Mutating a minibinder against a Nonomuraea DUF3558 protein

The target was a DUF3558 domain-containing protein from Nonomuraea.

Target sequence: MTAAPQECELISASAIKIATGFKDYTAVGTKMKRGLFASCSVAEDLSAAGKLGLVIEVFDPSPNDPEDLENTKVFTGGTDLPARLGPGFTMRRKSSEGQTIASVYGWTPDYQRLLTIDIYRGAPGRDSLADATEFFRQLKPVLLDKPK

Starting binder sequence: MKKKKEKYRKIFMDSLSYYLEELKKRNITLSEEQKFKILLPVDSFLDILNSLEEFKSDDDDDDEKIFKRFRFDLKRQPYRLYALIQYIIELNQ

Here is the predicted structure of the unmutated complex.
Amino acid sequence: MTAAPQECELISASAIKIATGFKDYTAVGTKMKRGLFASCSVAEDLSAAGKLGLVIEVFDPSPNDPEDLENTKVFTGGTDLPARLGPGFTMRRKSSEGQTIASVYGWTPDYQRLLTIDIYRGAPGRDSLADATEFFRQLKPVLLDKPK
Amino acid sequence: MKKKKEKYRKIFMDSLSYYLEELKKRNITLSEEQKFKILLPVDSFLDILNSLEEFKSDDDDDDEKIFKRFRFDLKRQPYRLYALIQYIIELNQ
């Protein structure tokens, strides 16, 4: 996933195309070398938010606490991440416009950093939640765990 | 519900207006990519508020239960907006 070429310095073009089903896309990234916020957004084009396919973001500090996590899991019927991936959960939701969104949200054990992965719609025939979980698994060492 | 929804909308939109004015004061012009990135938390916030209408209740006590369901996402959107604005300012320093 992190092999060259990389989009937003984060993910490979092939991984994006597989997960989103996009043939052509624009990847827009923010990177704060000193800051602890990173974001990569992938869209078919920049004309509207409805063209969005994938969003990967890191928050430090996390704006959410464990209570928010439990409330959201209950509300969405979310599933805990495998233990090896740390505290977090997966969920499926829909936007008000009916777009399906597969989400994986995970934290460091102290809940100070949050990595979020959202796949909007996803490629036909793909399990977008599994795709988002695989993105999370690969990006966790780079984005969520502090670099050594 | 309607008054509480409009309160959240006003607070968020006032923050956005404040941030855009701060960029203007610093002579920072947003690229098309930056405009797109800022739109994401705005659209998400408005989407959450629209979803709240689907849970409309006659009882004001139920409003807090409904907002609790969306607190996770509601807390993130102002933070996303703030973080993106700070990132843009840092790029132009």

Every structure and binding effect described here was predicted by computation, and none was measured.

We began with Tyr79Gln. This tyrosine, on the binder's third helix, lay against target Phe59 and Pro63 and hydrogen-bonded to the backbone of Asp60. Modelled in complex with the target, the variant was seemingly a stronger binder, and it became the parent sequence. Glutamine kept the packing and bonded to the backbone of target Pro61 instead. A flexible amide may suit that loop better than a bulky ring, although salt bridges to target Glu67 and Asp65 were lost elsewhere.

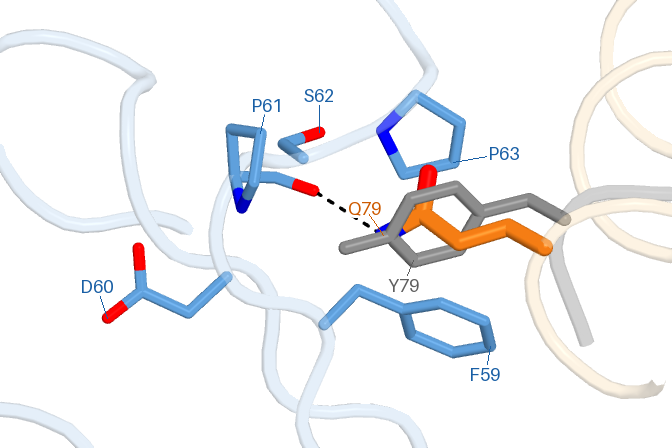
Tyr79Gln beside target Phe59, Asp60, Pro61 and Pro63, with the old side chain gray, the new one orange and target residues blue. Throughout, dashed lines are the polar contacts of just the one model drawn; only those that persist from model to model count as bonds in the text.

Round two was Phe36Leu, on the second helix, where the ring rested on target Ala43, Leu46 and Leu52. The mutation made predicted binding far weaker. The variant could not be placed reliably on the target, so we can only infer that this greasy patch needed the broad face of phenylalanine.

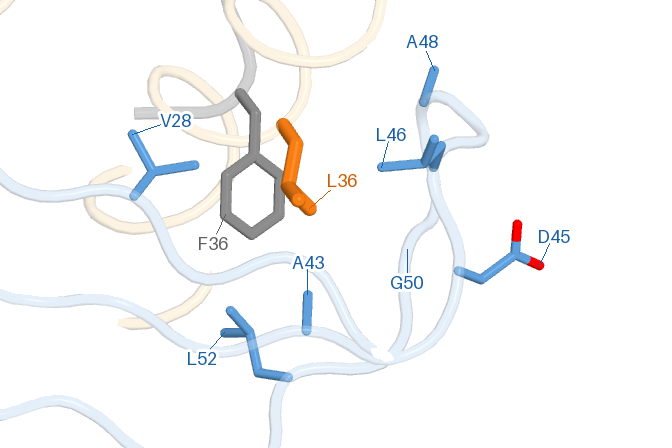
Phe36Leu with target Val28, Ala43, Leu46 and Leu52.

Next came Phe72His, on the third helix. The phenylalanine touched target Asn64, Asp68, Thr72, Tyr105 and Trp107, and its backbone bonded to Asn64. At first pass the mutation seemed to help modelled binding, and it was carried forward. Histidine kept the backbone bond and added hydrogen bonds to target Thr72 and Tyr105, while the salt bridges to Glu67 and Asp65 returned. The site probably favored a side chain that could pair with its hydroxyl groups.

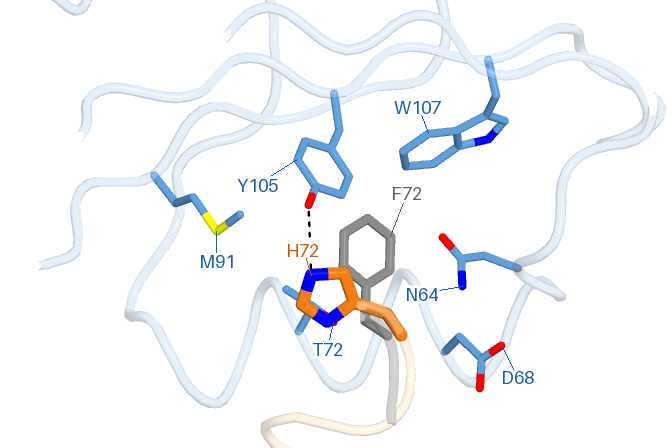
Phe72His among target Asn64, Asp68, Thr72, Tyr105 and Trp107.

Round four combined Ser44Ile + Ile48Glu + His72Thr. The first two positions, on the second helix, had no lasting target contact, while the histidine bonded to target Asn64, Thr72 and Tyr105. In the predicted complex, this variant bound far less favorably than the parent sequence. Binder Ile44 reached target Leu52, Glu48 paired with target Arg93, and the new threonine bonded to target Asn64 and Thr72. However, binder Lys37 lost its bonds to target Ser39 and Ser41. With three mutations together, we could not assign the blame.

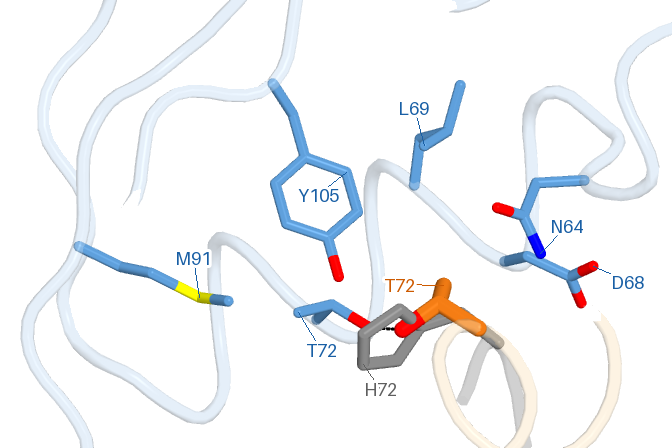
His72Thr with target Asn64, Asp68, Thr72 and Tyr105.

Then came Glu32Lys, at a second-helix position that only grazed target Leu46. It registered as possibly neutral for predicted affinity, and the parent sequence stayed. Lysine settled against that leucine, but reversing the charge apparently mattered little beside an uncharged neighbor.

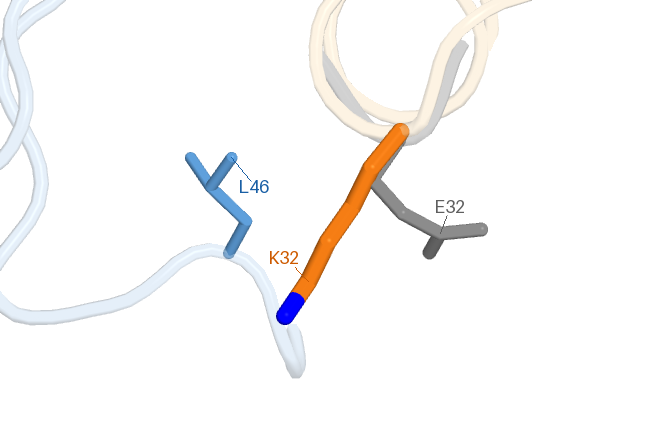
Glu32Lys next to target Leu46.

Round six tested Ile48Glu alone, replacing an isoleucine with no regular target contact. What happened to predicted binding was that it fell steeply. No dependable binding arrangement emerged. The isoleucine may have supported the binder's own fold, a job that a charged side chain would do poorly.

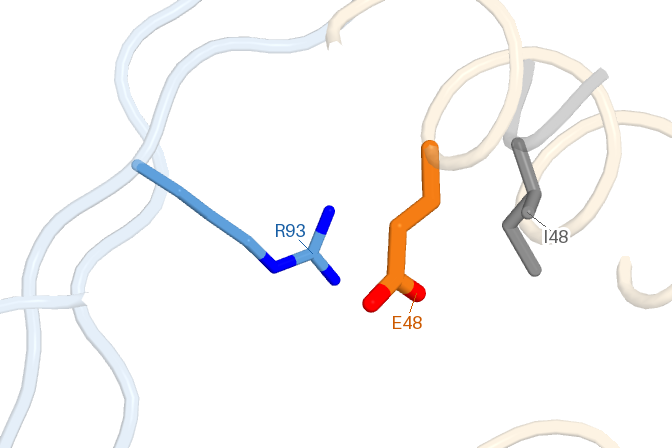
Ile48Glu near target Arg93, with the variant superimposed on the earlier design's pose.

Ser44Ile was also tried alone, and this serine likewise made no sustained contact with the target. The modelled variant was seemingly a much weaker binder. Isoleucine found no stable partner either, so the contacts did not explain the loss. Still, either this mutation or Ile48Glu could have accounted for round four.

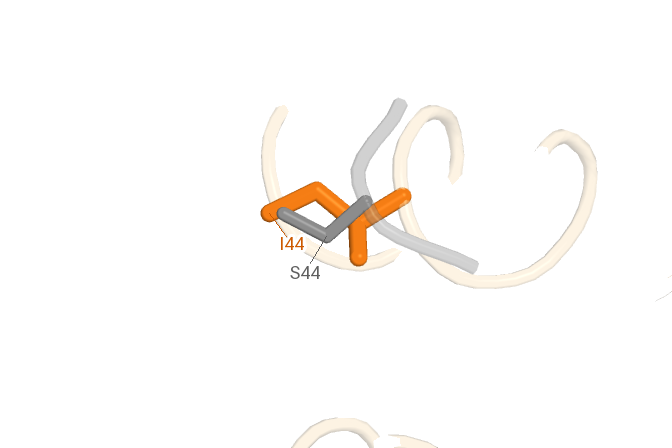
Ser44Ile, with no target residue near enough to be drawn.

In round eight, Arg69Leu replaced a third-helix arginine that leaned on target Phe75. It made computed binding much weaker. Leucine still touched that ring, so simple contact was evidently not enough. Arginine's flat, positively charged tip can interact favorably with an aromatic face, and that may have been what was missing.

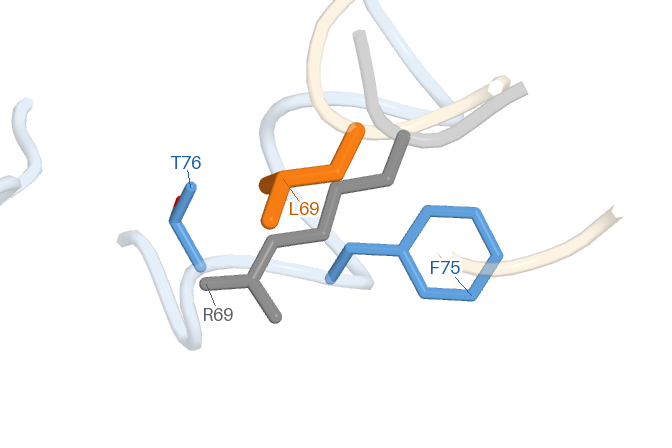
Arg69Leu beside target Phe75 and Thr76.

We moved to Leu40Ala, on the second helix, where leucine sat against target Leu52. On inspection, it seemed to hurt predicted binding badly. Alanine no longer held any contact with the target, and a new salt bridge from binder Lys68 to target Glu67 did not compensate. The methyl group was probably too short to fill the space.

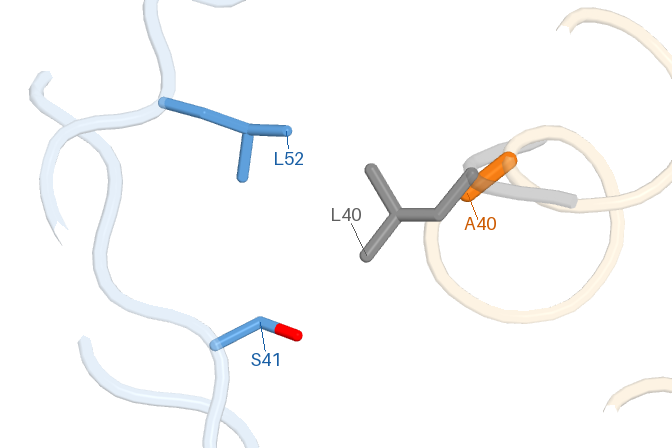
Leu40Ala with target Ser41 and Leu52.

Round ten was Ser44Ile + Lys65Gln + Gln86Met. On the third helix, Lys65 just brushed target Phe75, while neither Ser44 nor Gln86 engaged the target consistently. In models of the complex, the variant bound far less favorably than the parent sequence. The contacts were essentially unchanged and offered no explanation. Ser44Ile had already been costly alone, so we learned little about its companions.

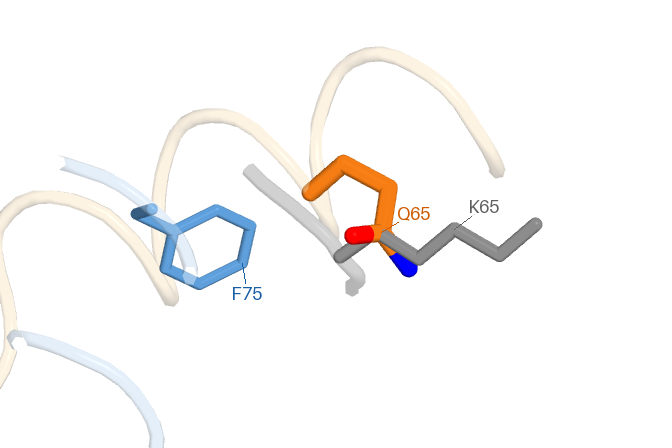
Lys65Gln near target Phe75.

Next was Ser15Ala + Arg69Leu + Arg76Gln. Ser15, on the first helix, had no persistent target contact, and Arg69 touched target Phe75. Arg76, on the third helix, lay on target Phe59 and Pro63 and bonded to Tyr105, close to the like charge of target Arg93. The set was flagged for a possible large loss of predicted affinity. Ala15 and Leu69 changed no contacts, while Gln76 kept the packing and the tyrosine bond and added a bond to target Asn64. Any benefit there could have been masked by Arg69Leu.

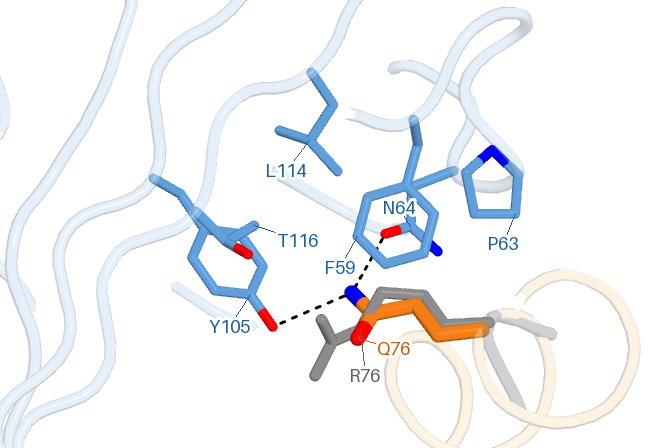
Arg76Gln with target Phe59, Pro63, Asn64 and Tyr105.

Round twelve brought Lys68Thr + Arg69Phe + Arg71Asp, all on the third helix. Lys68 and Arg69 rested on target Phe75, and Arg71 formed salt bridges with target Glu67 and Asp68. Predicted binding went down sharply, and the models gave no trustworthy placement. Stripping positive charge and setting an aspartate opposite an acidic helix plausibly caused repulsion, though no mutation was isolated.

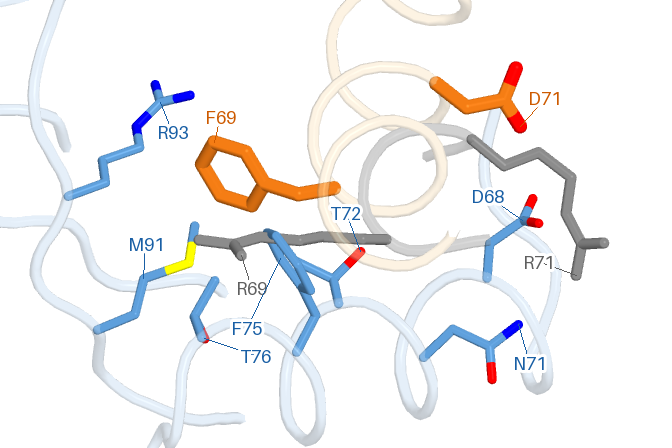
Arg69Phe and Arg71Asp with target Asp68, Asn71, Thr72 and Phe75.

We then had Glu32Val + Leu40Met + Arg69Thr. The old residues skimmed target Leu46, packed against Leu52 and touched Phe75, respectively. Modelled with the target, this variant was seemingly a far weaker binder. Valine met target Leu46, methionine shifted from Leu52 to Ser41 and Val55, and threonine stayed on Phe75. Losing the arginine or the leucine pairing would each fit earlier rounds, but their shares could not be separated.

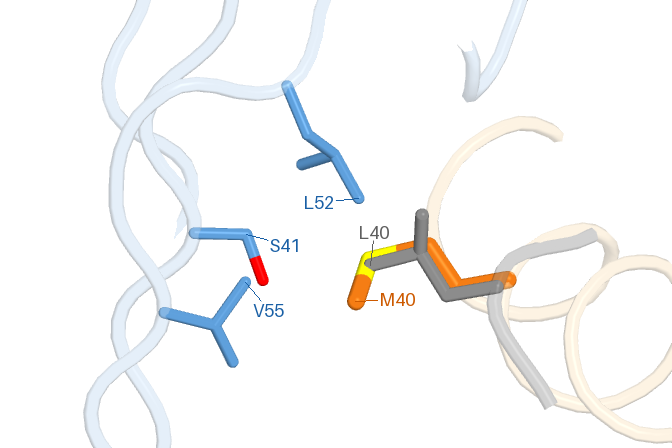
Leu40Met among target Ser41, Leu52 and Val55.

Round fourteen was Phe36Tyr. In the parent sequence, this ring covered target Val28, Ala43, Leu46 and Leu52. The mutation made predicted binding far weaker. Tyrosine retained only Leu46, and binder Lys37 lost its bonds to target Ser39 and Ser41. Taken with the leucine result, this suggested a close-fitting nonpolar site that wanted a full ring but could not accommodate a hydroxyl.

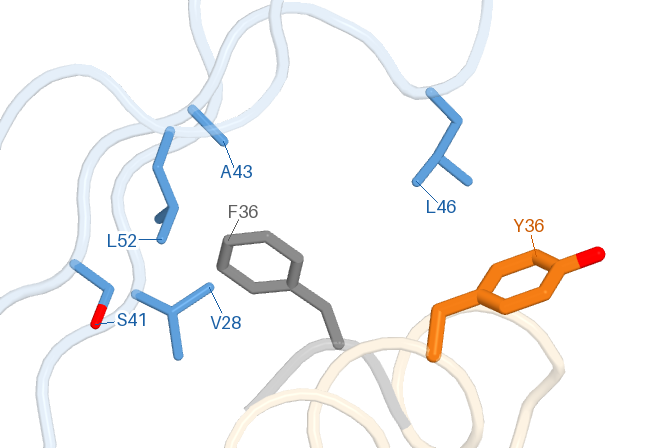
Phe36Tyr with target Val28, Ser41, Ala43, Leu46 and Leu52.

Arg71Ala followed, replacing the arginine that paired with target Glu67 and Asp68. At a glance, it seemed to hurt computed binding severely. Alanine hardly reached target Asp68 and could form no salt bridge. Here the position was isolated, supporting the idea that this acidic helix needed a long, positive partner.

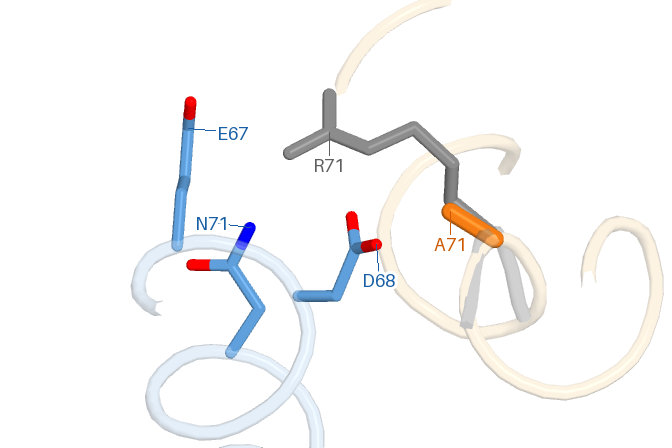
Arg71Ala facing target Glu67, Asp68 and Asn71.

Round sixteen joined His72Thr + Arg76Gln + Leu84Ile. The histidine bonded to target Asn64, Thr72 and Tyr105. The arginine touched target Phe59, Pro63 and Tyr105 near Arg93, and the third-helix leucine made only glancing contact with target Thr30. In the modelled complex, the variant bound more favorably than the parent sequence and replaced it.

The new threonine gave up target Tyr105 but kept the bonds to target Asn64 and Thr72 and added one to the backbone of Asp68. Glutamine bonded to target Asn64 and Tyr105 without putting a positive charge beside Arg93, and isoleucine remained marginal. Better hydrogen bonding and less repulsion were plausible reasons, but no single mutation could be credited. His72Thr and Arg76Gln had each appeared in a losing set, alongside mutations that were harmful alone.

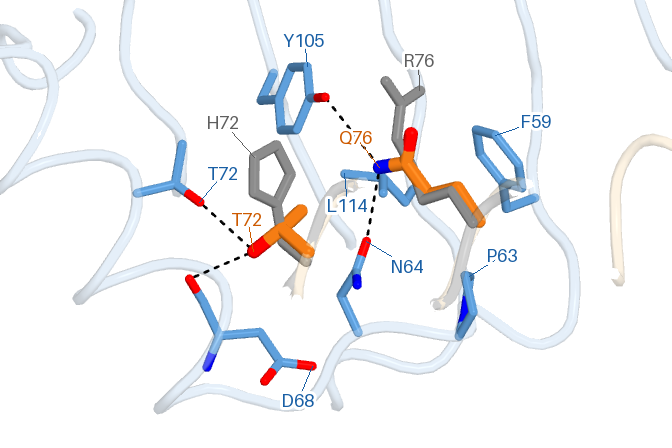
Arg76Gln and His72Thr with target Phe59, Pro63, Asn64, Asp68, Thr72 and Tyr105.

Round seventeen was Lys75Leu. This third-helix lysine lay along target Pro63 and Asp68 and formed salt bridges with Asp65 and Asp68. It was flagged for a possible steep drop in predicted affinity and was not kept. Leucine only skirted target Pro63, Asn64 and Asp68. Binder Arg71 also lost target Glu67, and binder Lys37 lost the target serines. The lysine's charge probably helped hold the wider interface in position.

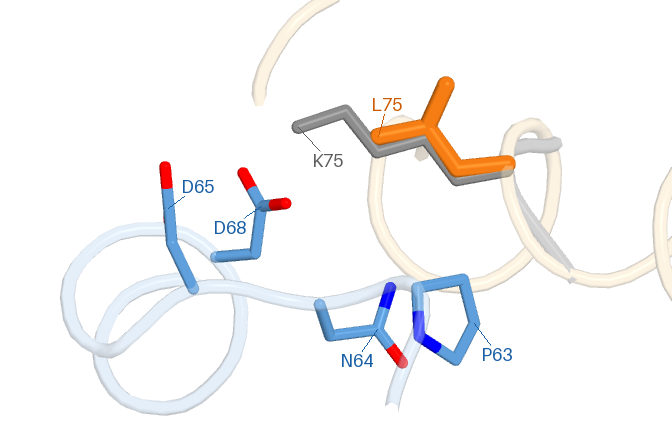
Lys75Leu with target Pro63, Asn64, Asp65 and Asp68.

The best design was therefore the one from round sixteen, which differed from the start by Phe72Thr + Arg76Gln + Tyr79Gln + Leu84Ile. It was predicted to bind far better than the starting binder, and its interface was modelled with confidence.

Final binder sequence: MKKKKEKYRKIFMDSLSYYLEELKKRNITLSEEQKFKILLPVDSFLDILNSLEEFKSDDDDDDEKIFKRFRTDLKQQPQRLYAIIQYIIELNQ

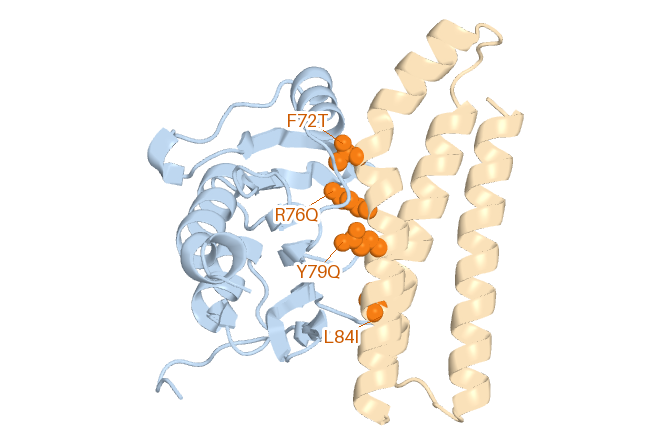
The final complex, with the target pale blue, the binder pale orange and side chains that differ from the start as orange spheres.

So what did this target want? On the binder's second helix, the predictions favored Phe36 on the nonpolar patch of target Val28, Ala43, Leu46 and Leu52, with Leu40 retained nearby. On the third helix, they favored long, positive side chains: Arg71 and Lys75 against target Asp65, Glu67 and Asp68, and Arg69 against Phe75. They also favored polar hydrogen-bonding residues along the target's Pro61 to Asn64 loop and near its Thr72 and Tyr105. That meant glutamine at binder position 79, and histidine or threonine at 72, with the threonine and Gln76 supported only in combination.

Other contacts persisted without being tested directly, including binder Lys37 with target Ser39 and Ser41, Asp47 with target Ser96, and Arg80 with target Glu57. The predictions argued against shrinking Phe36 or giving it a hydroxyl, shortening Leu40, and removing the positive charges at binder positions 69, 71 and 75. They also disfavored isoleucine at 44 and glutamate at 48, even though the original residues there had no steady hold on the target.